# Mutational analysis of a minibinder against CcmA

The target is the cell shape determination protein CcmA from Alphaproteobacteria.

Target sequence: MAEHDKNDGAIFIGAGVELKGEVSVPGVASVDGKFEGTLKAKSLIVGPSGHVTGQISVDTAEVRGTVADHLVVQSNLILRSTGSITGTIAYSKVMVEEGGSLAGTIEKIAKASAADGEHKVVPLHAGE

Starting binder sequence: SRLSFREAAERYVRNNPDQRERVEEFLRRVGPKPERFSAAPPSDGAYLPTYPPGAEPFELPAPGESSRLVLSVDGVSIRAEVTVRQ

Predicted complex (target, then binder):
């Protein structure tokens, strides 16, 4: 099986490990231990024993443990049955399994339209 | 000897079988090989993989103690204090 060489930086915080500070990774942050502080990642995965608090900004998130304070999920937020999210939560799309807990200030993200294609308007007077 | 990030994740699953699905999904989402991450997980399944390739391995502090992790390369930036719980 040939594997590609593409490389997205990632972090895995295992159970029993506590990390307090600032983390920014271009790929996945997976948390089974405890994180406090500022976290930026493409995807956040919080395991059942994971605890994340602080200022969290990601594109997608899947939560089986605890997330608190301020969570921004630009695309999809999945809250599993064992998961709990409290505080200020901003999301575009959310799925909550039966049993999941979501509490606090909850806002849907208003996004500026950014077409993957052709939403540019060409000024007519630029002619030529 | 050093374990690749994938080998460390597989070892973690062996010691924590209830986490298999989550870790296997994590490995799929990371995409191509994270062997460029340096990781040396402890035998009890608790670990913080170091990143990026070629960085000095980060040793976890003794239980109840803290150690500073500072890393900035290839889009990864970590400035944090790491504690291992007893």
């Amino acid at each position: 099986m040939a594997e590609h060489d593409k490389n997205d930086g990632a972090i895995f915080i295992g159970a029993g490990v506590e990390l307090k500070g600032e983390v920014s990774v271009p790929g996945v942050a997976s948390v089974d231990g405890k994180f406090e502080g500022t976290l930026k990642a493409k995807s956040l995965i919080v395991g059942p024993s994971g605890h994340v608090t602080g200022q969290i900004s990601v594109d997608t998130a899947e939560v089986r443990g605890t997330v608190a304070d301020h969570l921004v999920v630009q695309s999809n937020l999945i809250l599993r049955s064992t998961g709990s999210i409290t505080g200020t939560i901003a999301y575009s799309k959310v799925m909550v399994e039966e049993g999941g807990s979501l509490a606090g200030t909850i806002e849907k993200i208003a996004k500026a339209s950014a077409a993957d294609g052709e939403h540019k308007v060409v000024p007519l007077h630029a002619g030529e | 000897s050093r374990l690749s990030f994938r080998e460390a994740a597989e070892r973690y699953v062996r010691n924590n079988p209830d986490q298999r699905e989550r870790v296997e999904e994590f490995l799929r989402r990371v995409g191509p090989k994270p062997e460029r991450f340096s990781a040396a997980p402890p035998s009890d399944g608790a670990y913080l993989p170091t990143y990026p390739p070629g960085a000095e391995p980060f040793e976890l502090p003794a239980p109840g103690e803290s150690s500073r992790l500072v890393l900035s390369v290839d889009g990864v930036s970590i400035r944090a204090e790491v504690t291992v719980r007893q």

All structures and outcomes described here are computational predictions, assessed at the binding interface, rather than measurements.

## 1. R79Y

Binder R79, in strand 3, forms a backbone hydrogen bond with target E22. Owing to R79Y, the predicted complex weakens sharply. The mutant cannot be placed reliably on the target, and the starting design remains the incumbent. Tyrosine could form the same backbone bond, so that contact does not explain the loss.

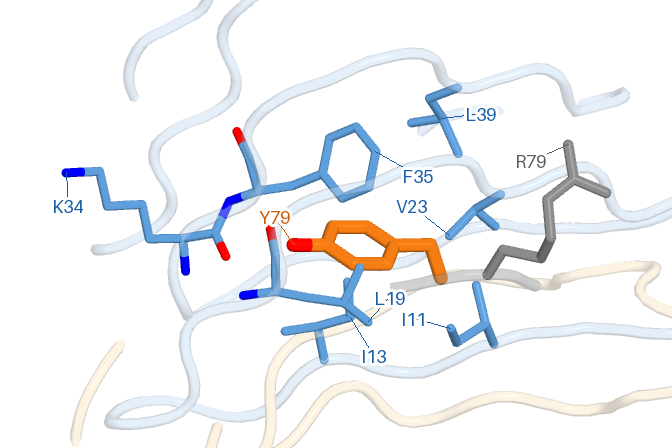
R79Y overlaid on the earlier pose near target I11, L19 and V23, with the old side chain gray, the new one orange and target residues blue. Each close-up shows one of several predicted models, with close polar atoms joined by dashes; only those that persist from model to model count as bonds in the text.

## 2. P49M

Binder P49, in strand 1, only grazes target F12. For predicted binding, P49M is beneficial, and this design becomes the incumbent. M49 lies against F12 and hydrogen-bonds to its backbone. Binder F26 gains target A10 and I11, although binder F5 loses F12. Proline lacks an amide hydrogen, so replacing it probably lets the strand pair with the target.

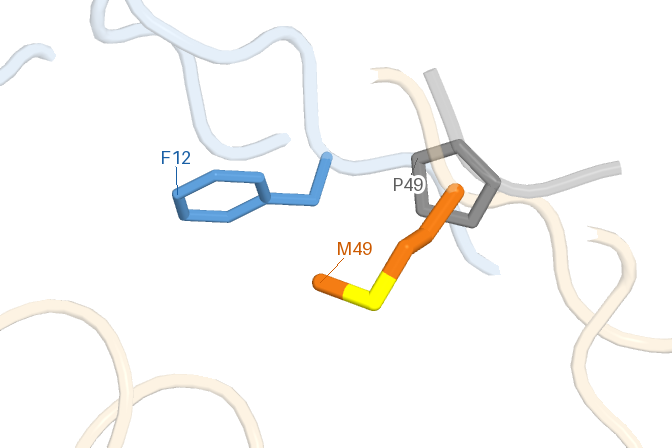
P49M beside target F12.

## 3. R29Y+A80K

Binder R29, in helix 2, contacts target V28 and I45 and forms a salt bridge with E62; binder A80, in strand 3, rests on target L19. Relative to the incumbent, R29Y+A80K gives a far poorer predicted binder and is dropped. No reliable binding mode emerges. A lysine charge beside nonpolar L19 is a plausible cause, but this design does not separate the mutations.

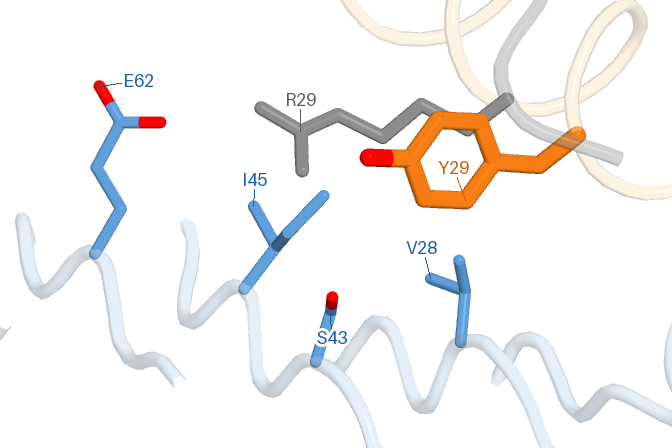
R29Y overlaid on the earlier pose near target V28, I45 and E62.

## 4. F26M

Binder F26, in helix 2, covers target A10, I11, F12, V28 and S30. Swapping in F26M is expected to leave an about equally good binder, and F26 stays. M26 retains only F12, and binder Y12 loses its contacts, while binder V30 reaches target F12 and binder Y47 reaches target G14. These gains may offset the losses.

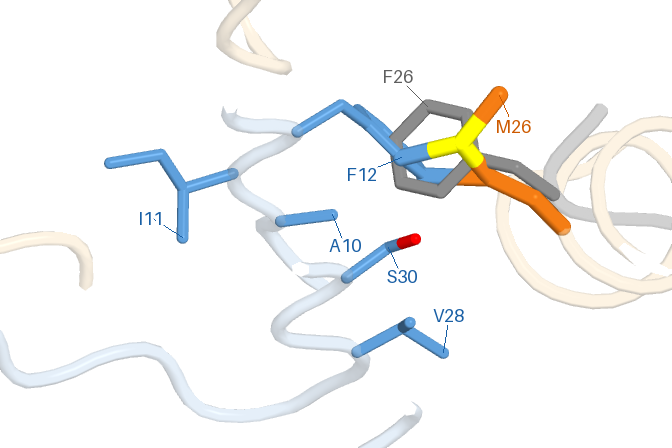
F26M with target A10, I11, F12, V28 and S30.

## 5. R22H+K33M

Binder R22, in helix 2, hydrogen-bonds to target S30, forms a salt bridge with D32 and touches G47, but lies near the target's like-charged R64. Binder loop residue K33 brushes target N7. With R22H+K33M, the modelled complex is about as stable as before, so the incumbent stands. H22 hydrogen-bonds to S30 and D32, while M33 remains peripheral. Preserved polar contacts and less repulsion may balance the lost salt bridge.

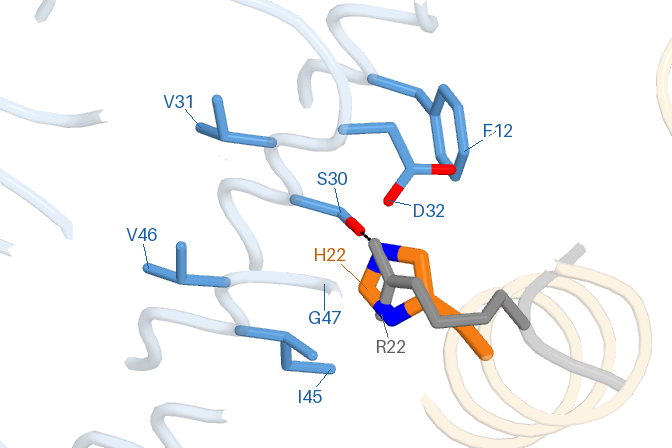
R22H with target F12, S30, D32, I45 and G47.

## 6. Q19R

Binder Q19, in helix 2, lies against target D32. For Q19R, the computed call is no real difference, and Q19 stays. R19 forms a salt bridge with D32 and a hydrogen bond to target S49, while binder Y12 loses target G14 and A15. That loss, or the cost of stripping water from charged groups, may cancel the gain.

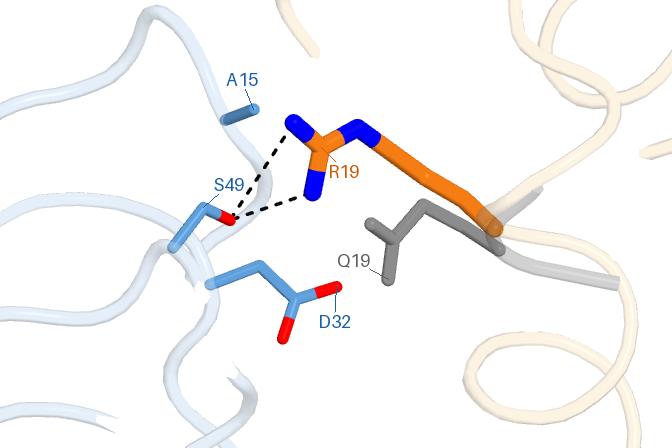
Q19R with target A15, D32 and S49.

## 7. V84K

Binder V84, in strand 3, makes marginal contact with target G16. Owing to V84K, the modelled complex weakens greatly, and the mutation is dropped. The design has no dependable placement. So slight a contact does not explain this; valine, which favors β structure, may instead support the binder's own fold.

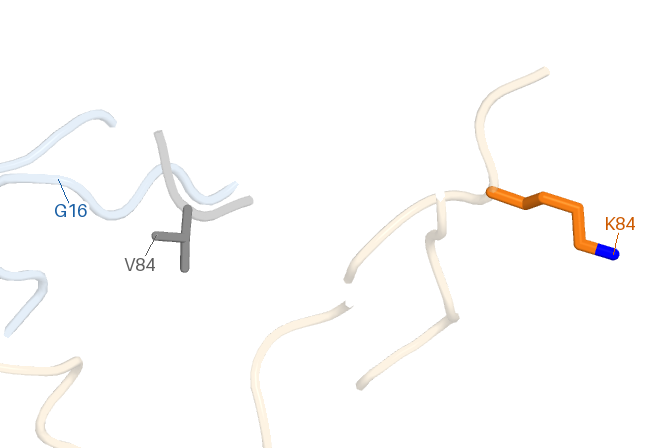
V84K overlaid on the earlier pose near target G16.

## 8. E81R

Binder E81, in strand 3, pairs with the backbone of target K20. For predicted binding, E81R is essentially neutral, and the incumbent is unchanged. R81 keeps the same hydrogen bond. Tolerance of a charge reversal suggests that this position contributes mainly through its backbone.

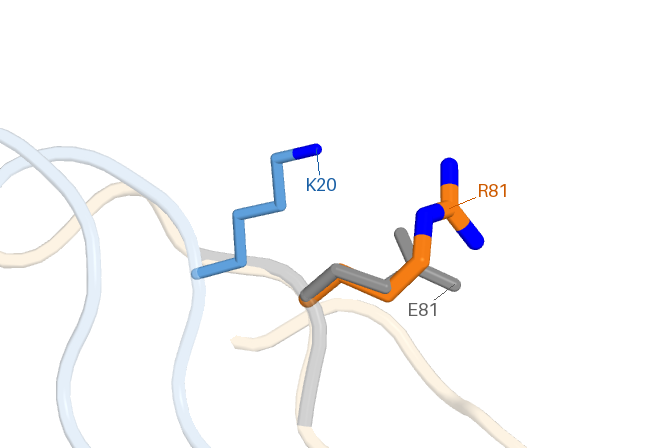
E81R beside target K20.

## 9. R29Y+Y47L

Binder R29 contacts target V28, I45 and E62, while binder loop residue Y47 touches target F12 and pairs with the G14 backbone. Relative to the incumbent, R29Y+Y47L gives a better predicted binder, and both mutations are carried forward. Y29 keeps V28 and I45 without the E62 salt bridge, and L47 meets target I11 and I13. Backbone pairing shifts: binder L48 replaces M49 opposite target F12, and binder T50 pairs with target A10.

Improved nonpolar packing is a likely reason, though neither mutation can be credited alone. That Y29 is accommodated here points to A80K as the liability in design 3.

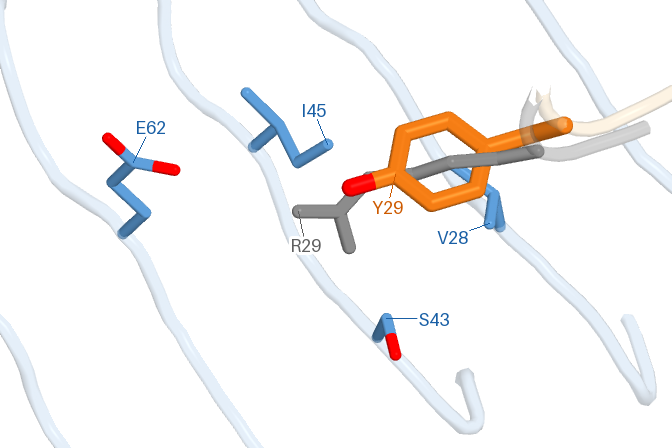
R29Y with target V28, S43, I45 and E62.

## 10. Y29R+T50V

Binder Y29 rests on target V28 and I45, and binder T50, in strand 1, hydrogen-bonds to the target A10 backbone. Swapping in Y29R+T50V leaves predicted binding about the same, and neither is kept. R29 touches V28, and V50 trades the A10 bonds for contact with target I11. Binder L47 pairs with target G14 as binder L48 loses its bond to target F12. This segment seems to have alternative pairings of similar worth, and tyrosine at binder position 29 appears dispensable.

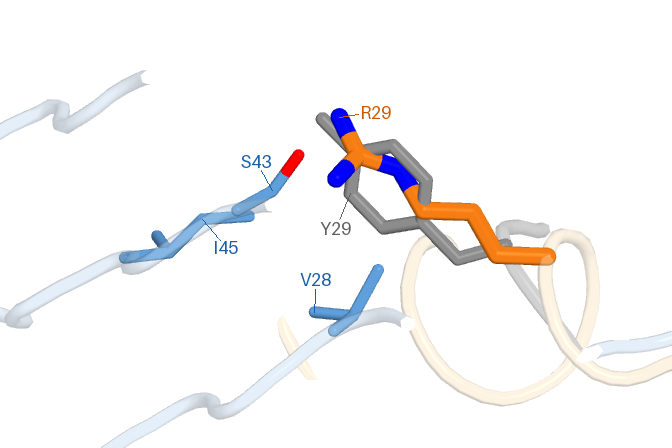
Y29R with target V28, S43 and I45.

## 11. E81I

Binder E81 still shares a backbone hydrogen bond with target K20. If the binder acquires E81I, the complex is predicted to be about as stable as before, so E81 stays. I81 preserves the bond. Acidic, basic and nonpolar residues thus fare alike here, consistent with a backbone role.

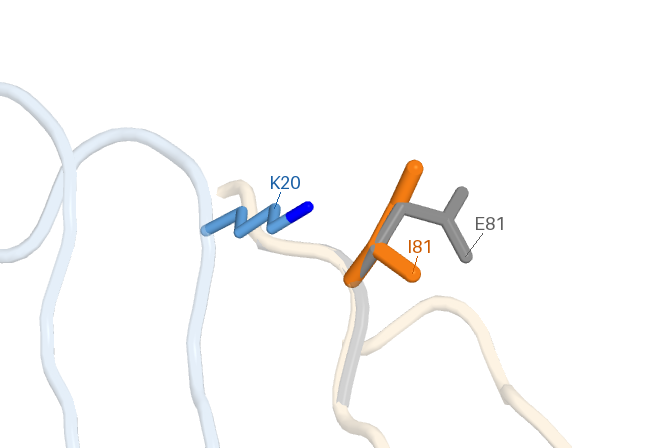
E81I beside target K20.

## 12. G31Q+L48I

Binder loop residue G31 has no persistent target contact, whereas binder L48, in strand 1, touches target F12 and pairs with its backbone. For G31Q+L48I, the computed call is worse, and the incumbent stands. I48 keeps both interactions, Q31 skims target K6 and N7, and binder Q19 loses target D32. These small changes explain little; either losing a flexible glycine or adding a β-branched side chain could strain the binder.

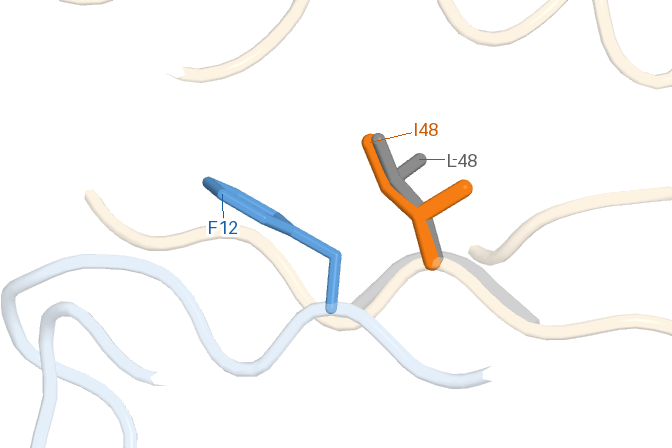
L48I beside target F12.

## 13. R22K+F37K

Binder R22 engages target S30, D32 and G47, and binder loop residue F37 lightly touches target N7. Owing to R22K+F37K, the predicted complex weakens severely, and the pair is dropped. The binder repositions, leaving K22 in faint contact with target D59 and S75, and K37 with target D32 and P48. Binder Y12, Q19 and V23 also lose contacts. Lysine may fail to reproduce arginine's hydrogen bonds, or removing F37 may disturb the binder's fold.

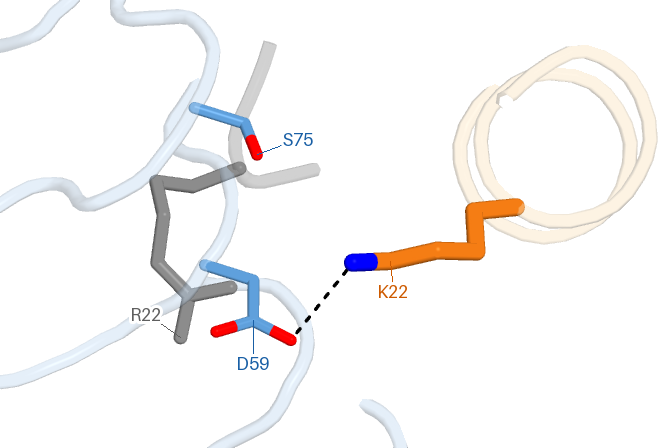
R22K near target D59 and S75, with the old binder overlaid on the new pose.

## 14. Y12A+V23A

Binder Y12, in helix 1, contacts target F12 and G14 and hydrogen-bonds to the A15 backbone; binder V23, in helix 2, also touches F12. For modelled binding, Y12A+V23A is detrimental and is not kept. Binder A12 has no lasting target contact, while A23 still reaches F12. Binder Q19 gains target G14 and A15, apparently too little to replace the larger side chains, whose separate contributions are unresolved.

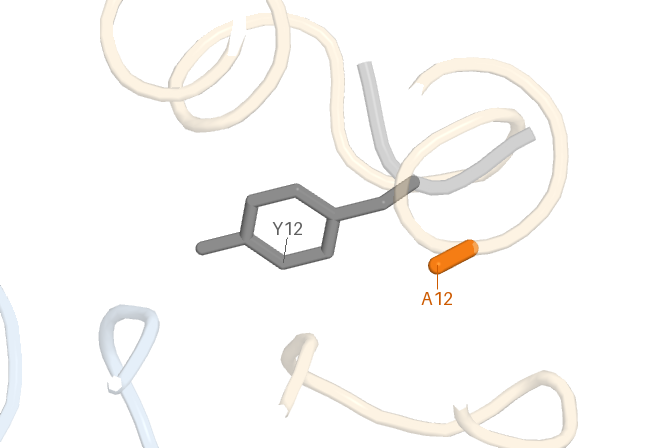
Y12A with the old binder overlaid on the new pose and no target residue close enough to draw.

## 15. V76N

Binder V76, in strand 3, sits against target G9 and P26. Relative to the incumbent, V76N yields a much poorer predicted binder, so V76 stays. The mutant's position on the target is uncertain. Asparagine probably puts an unsatisfied polar amide into a nonpolar contact, and it favors β strands less than valine does.

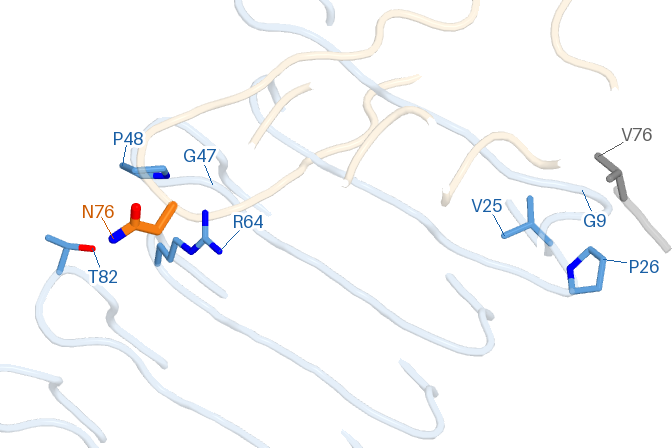
V76N overlaid on the earlier pose near target G9, V25 and P26.

## 16. G31L

Binder G31 follows helix 2 and makes no consistent target contact. Swapping in G31L is expected to leave a weaker binder, and glycine is retained. L31 does not engage the target either, so contacts offer no explanation. Together with design 12, this suggests that the loop needs a backbone conformation best adopted by glycine.

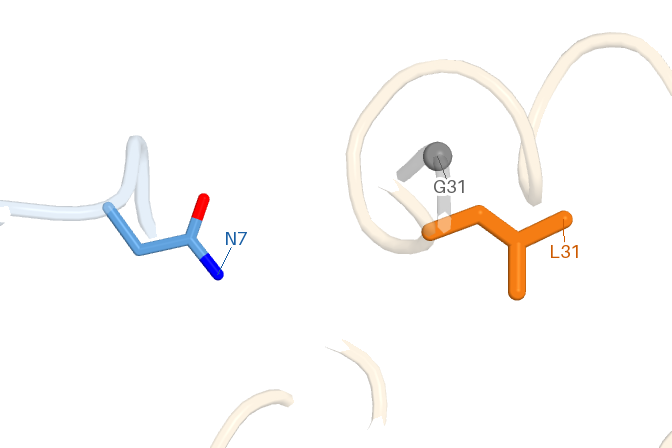
G31L near target N7.

## 17. T50I+S77R

Binder T50 hydrogen-bonds to the target A10 backbone, and binder S77, in strand 3, pairs with target S24. With T50I+S77R, the complex is predicted to be more stable, and this design becomes the incumbent. I50 exchanges the A10 bonds for contact with target I11, while R77 keeps its backbone bond. Binder Y12, Y29 and A46 gain target A15, A10 and G16, respectively, although some contacts lapse, including the bond from binder L48 to target F12.

Isoleucine may cover I11 more fully than valine, which also reaches it in the neutral design 10. The accompanying mutations differ, however, and S77R may contribute.

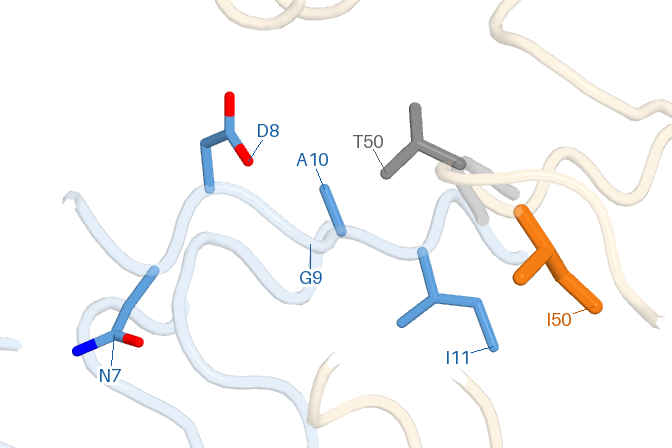
T50I with target N7, D8, G9, A10 and I11.

## 18. R22Y+F26I

Binder R22 bonds to target S30, D32 and the I45 backbone, while binder F26 covers target A10, I11, F12 and S30. For R22Y+F26I, the computed call is far worse, and the incumbent stands. Y22 keeps the S30 hydrogen bond but forms no salt bridge, I26 touches only F12, and binder Y12 and Q19 lose contacts. Designs 4 and 5 tolerate similar losses separately, so the cost may lie in combining them, or in the shapes of tyrosine and isoleucine.

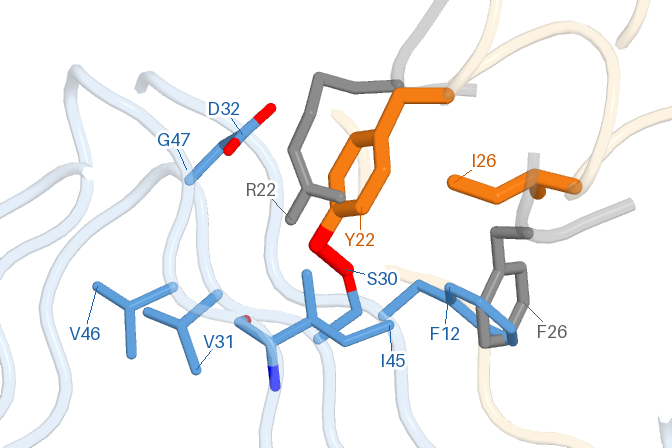
R22Y+F26I with target F12, S30, D32, I45 and G47.

## Final design and target preferences

The best design carries R29Y+Y47L+P49M+T50I+S77R, from designs 2, 9 and 17. It is predicted to bind far better than the starting design, with a confidently modelled interface.

Final binder sequence: SRLSFREAAERYVRNNPDQRERVEEFLRYVGPKPERFSAAPPSDGALLMIYPPGAEPFELPAPGESSRLVLSVDGVRIRAEVTVRQ

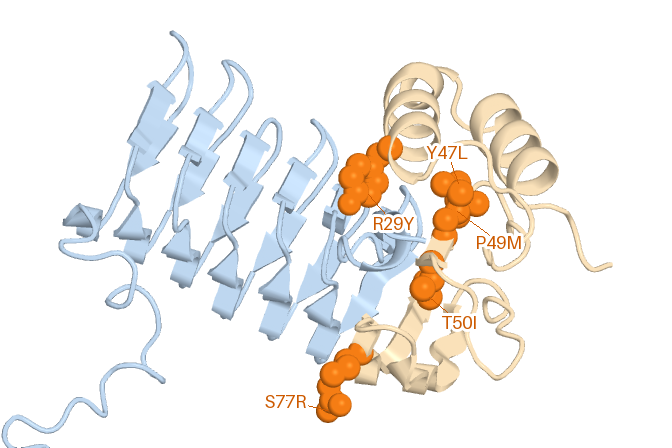
The final complex, with the target pale blue, the binder pale orange and side chains that differ from the start as orange spheres.

The predictions favor a binder that pairs backbones with two stretches of CcmA. Binder L47, M49 and Y51 bond to target G14, F12 and A10. Every accepted design alters this segment, where the preference is for nonpolar side chains at positions 47 to 50, against target I11, F12 and I13, and no proline at 49. Binder positions 77, 79, 81, 83 and 85 pair along target S24 to G16, while nonpolar binder V76, I78, A80 and V82 cover target V25, V23 and L19. Position 81 accepts varied side chains, but that freedom does not extend to tyrosine at 79.

On the binder's helices, the predictions favor keeping Y12 and V23 against target F12, with phenylalanine or methionine at 26. Arginine or histidine at 22 suits target S30 and D32, and tyrosine or arginine at 29 suits target V28. An added salt bridge from position 19 brings no clear gain. The predictions disfavor asparagine at 76, lysine at 84 and probably 80, replacement of G31, and the pairs R22K+F37K and R22Y+F26I.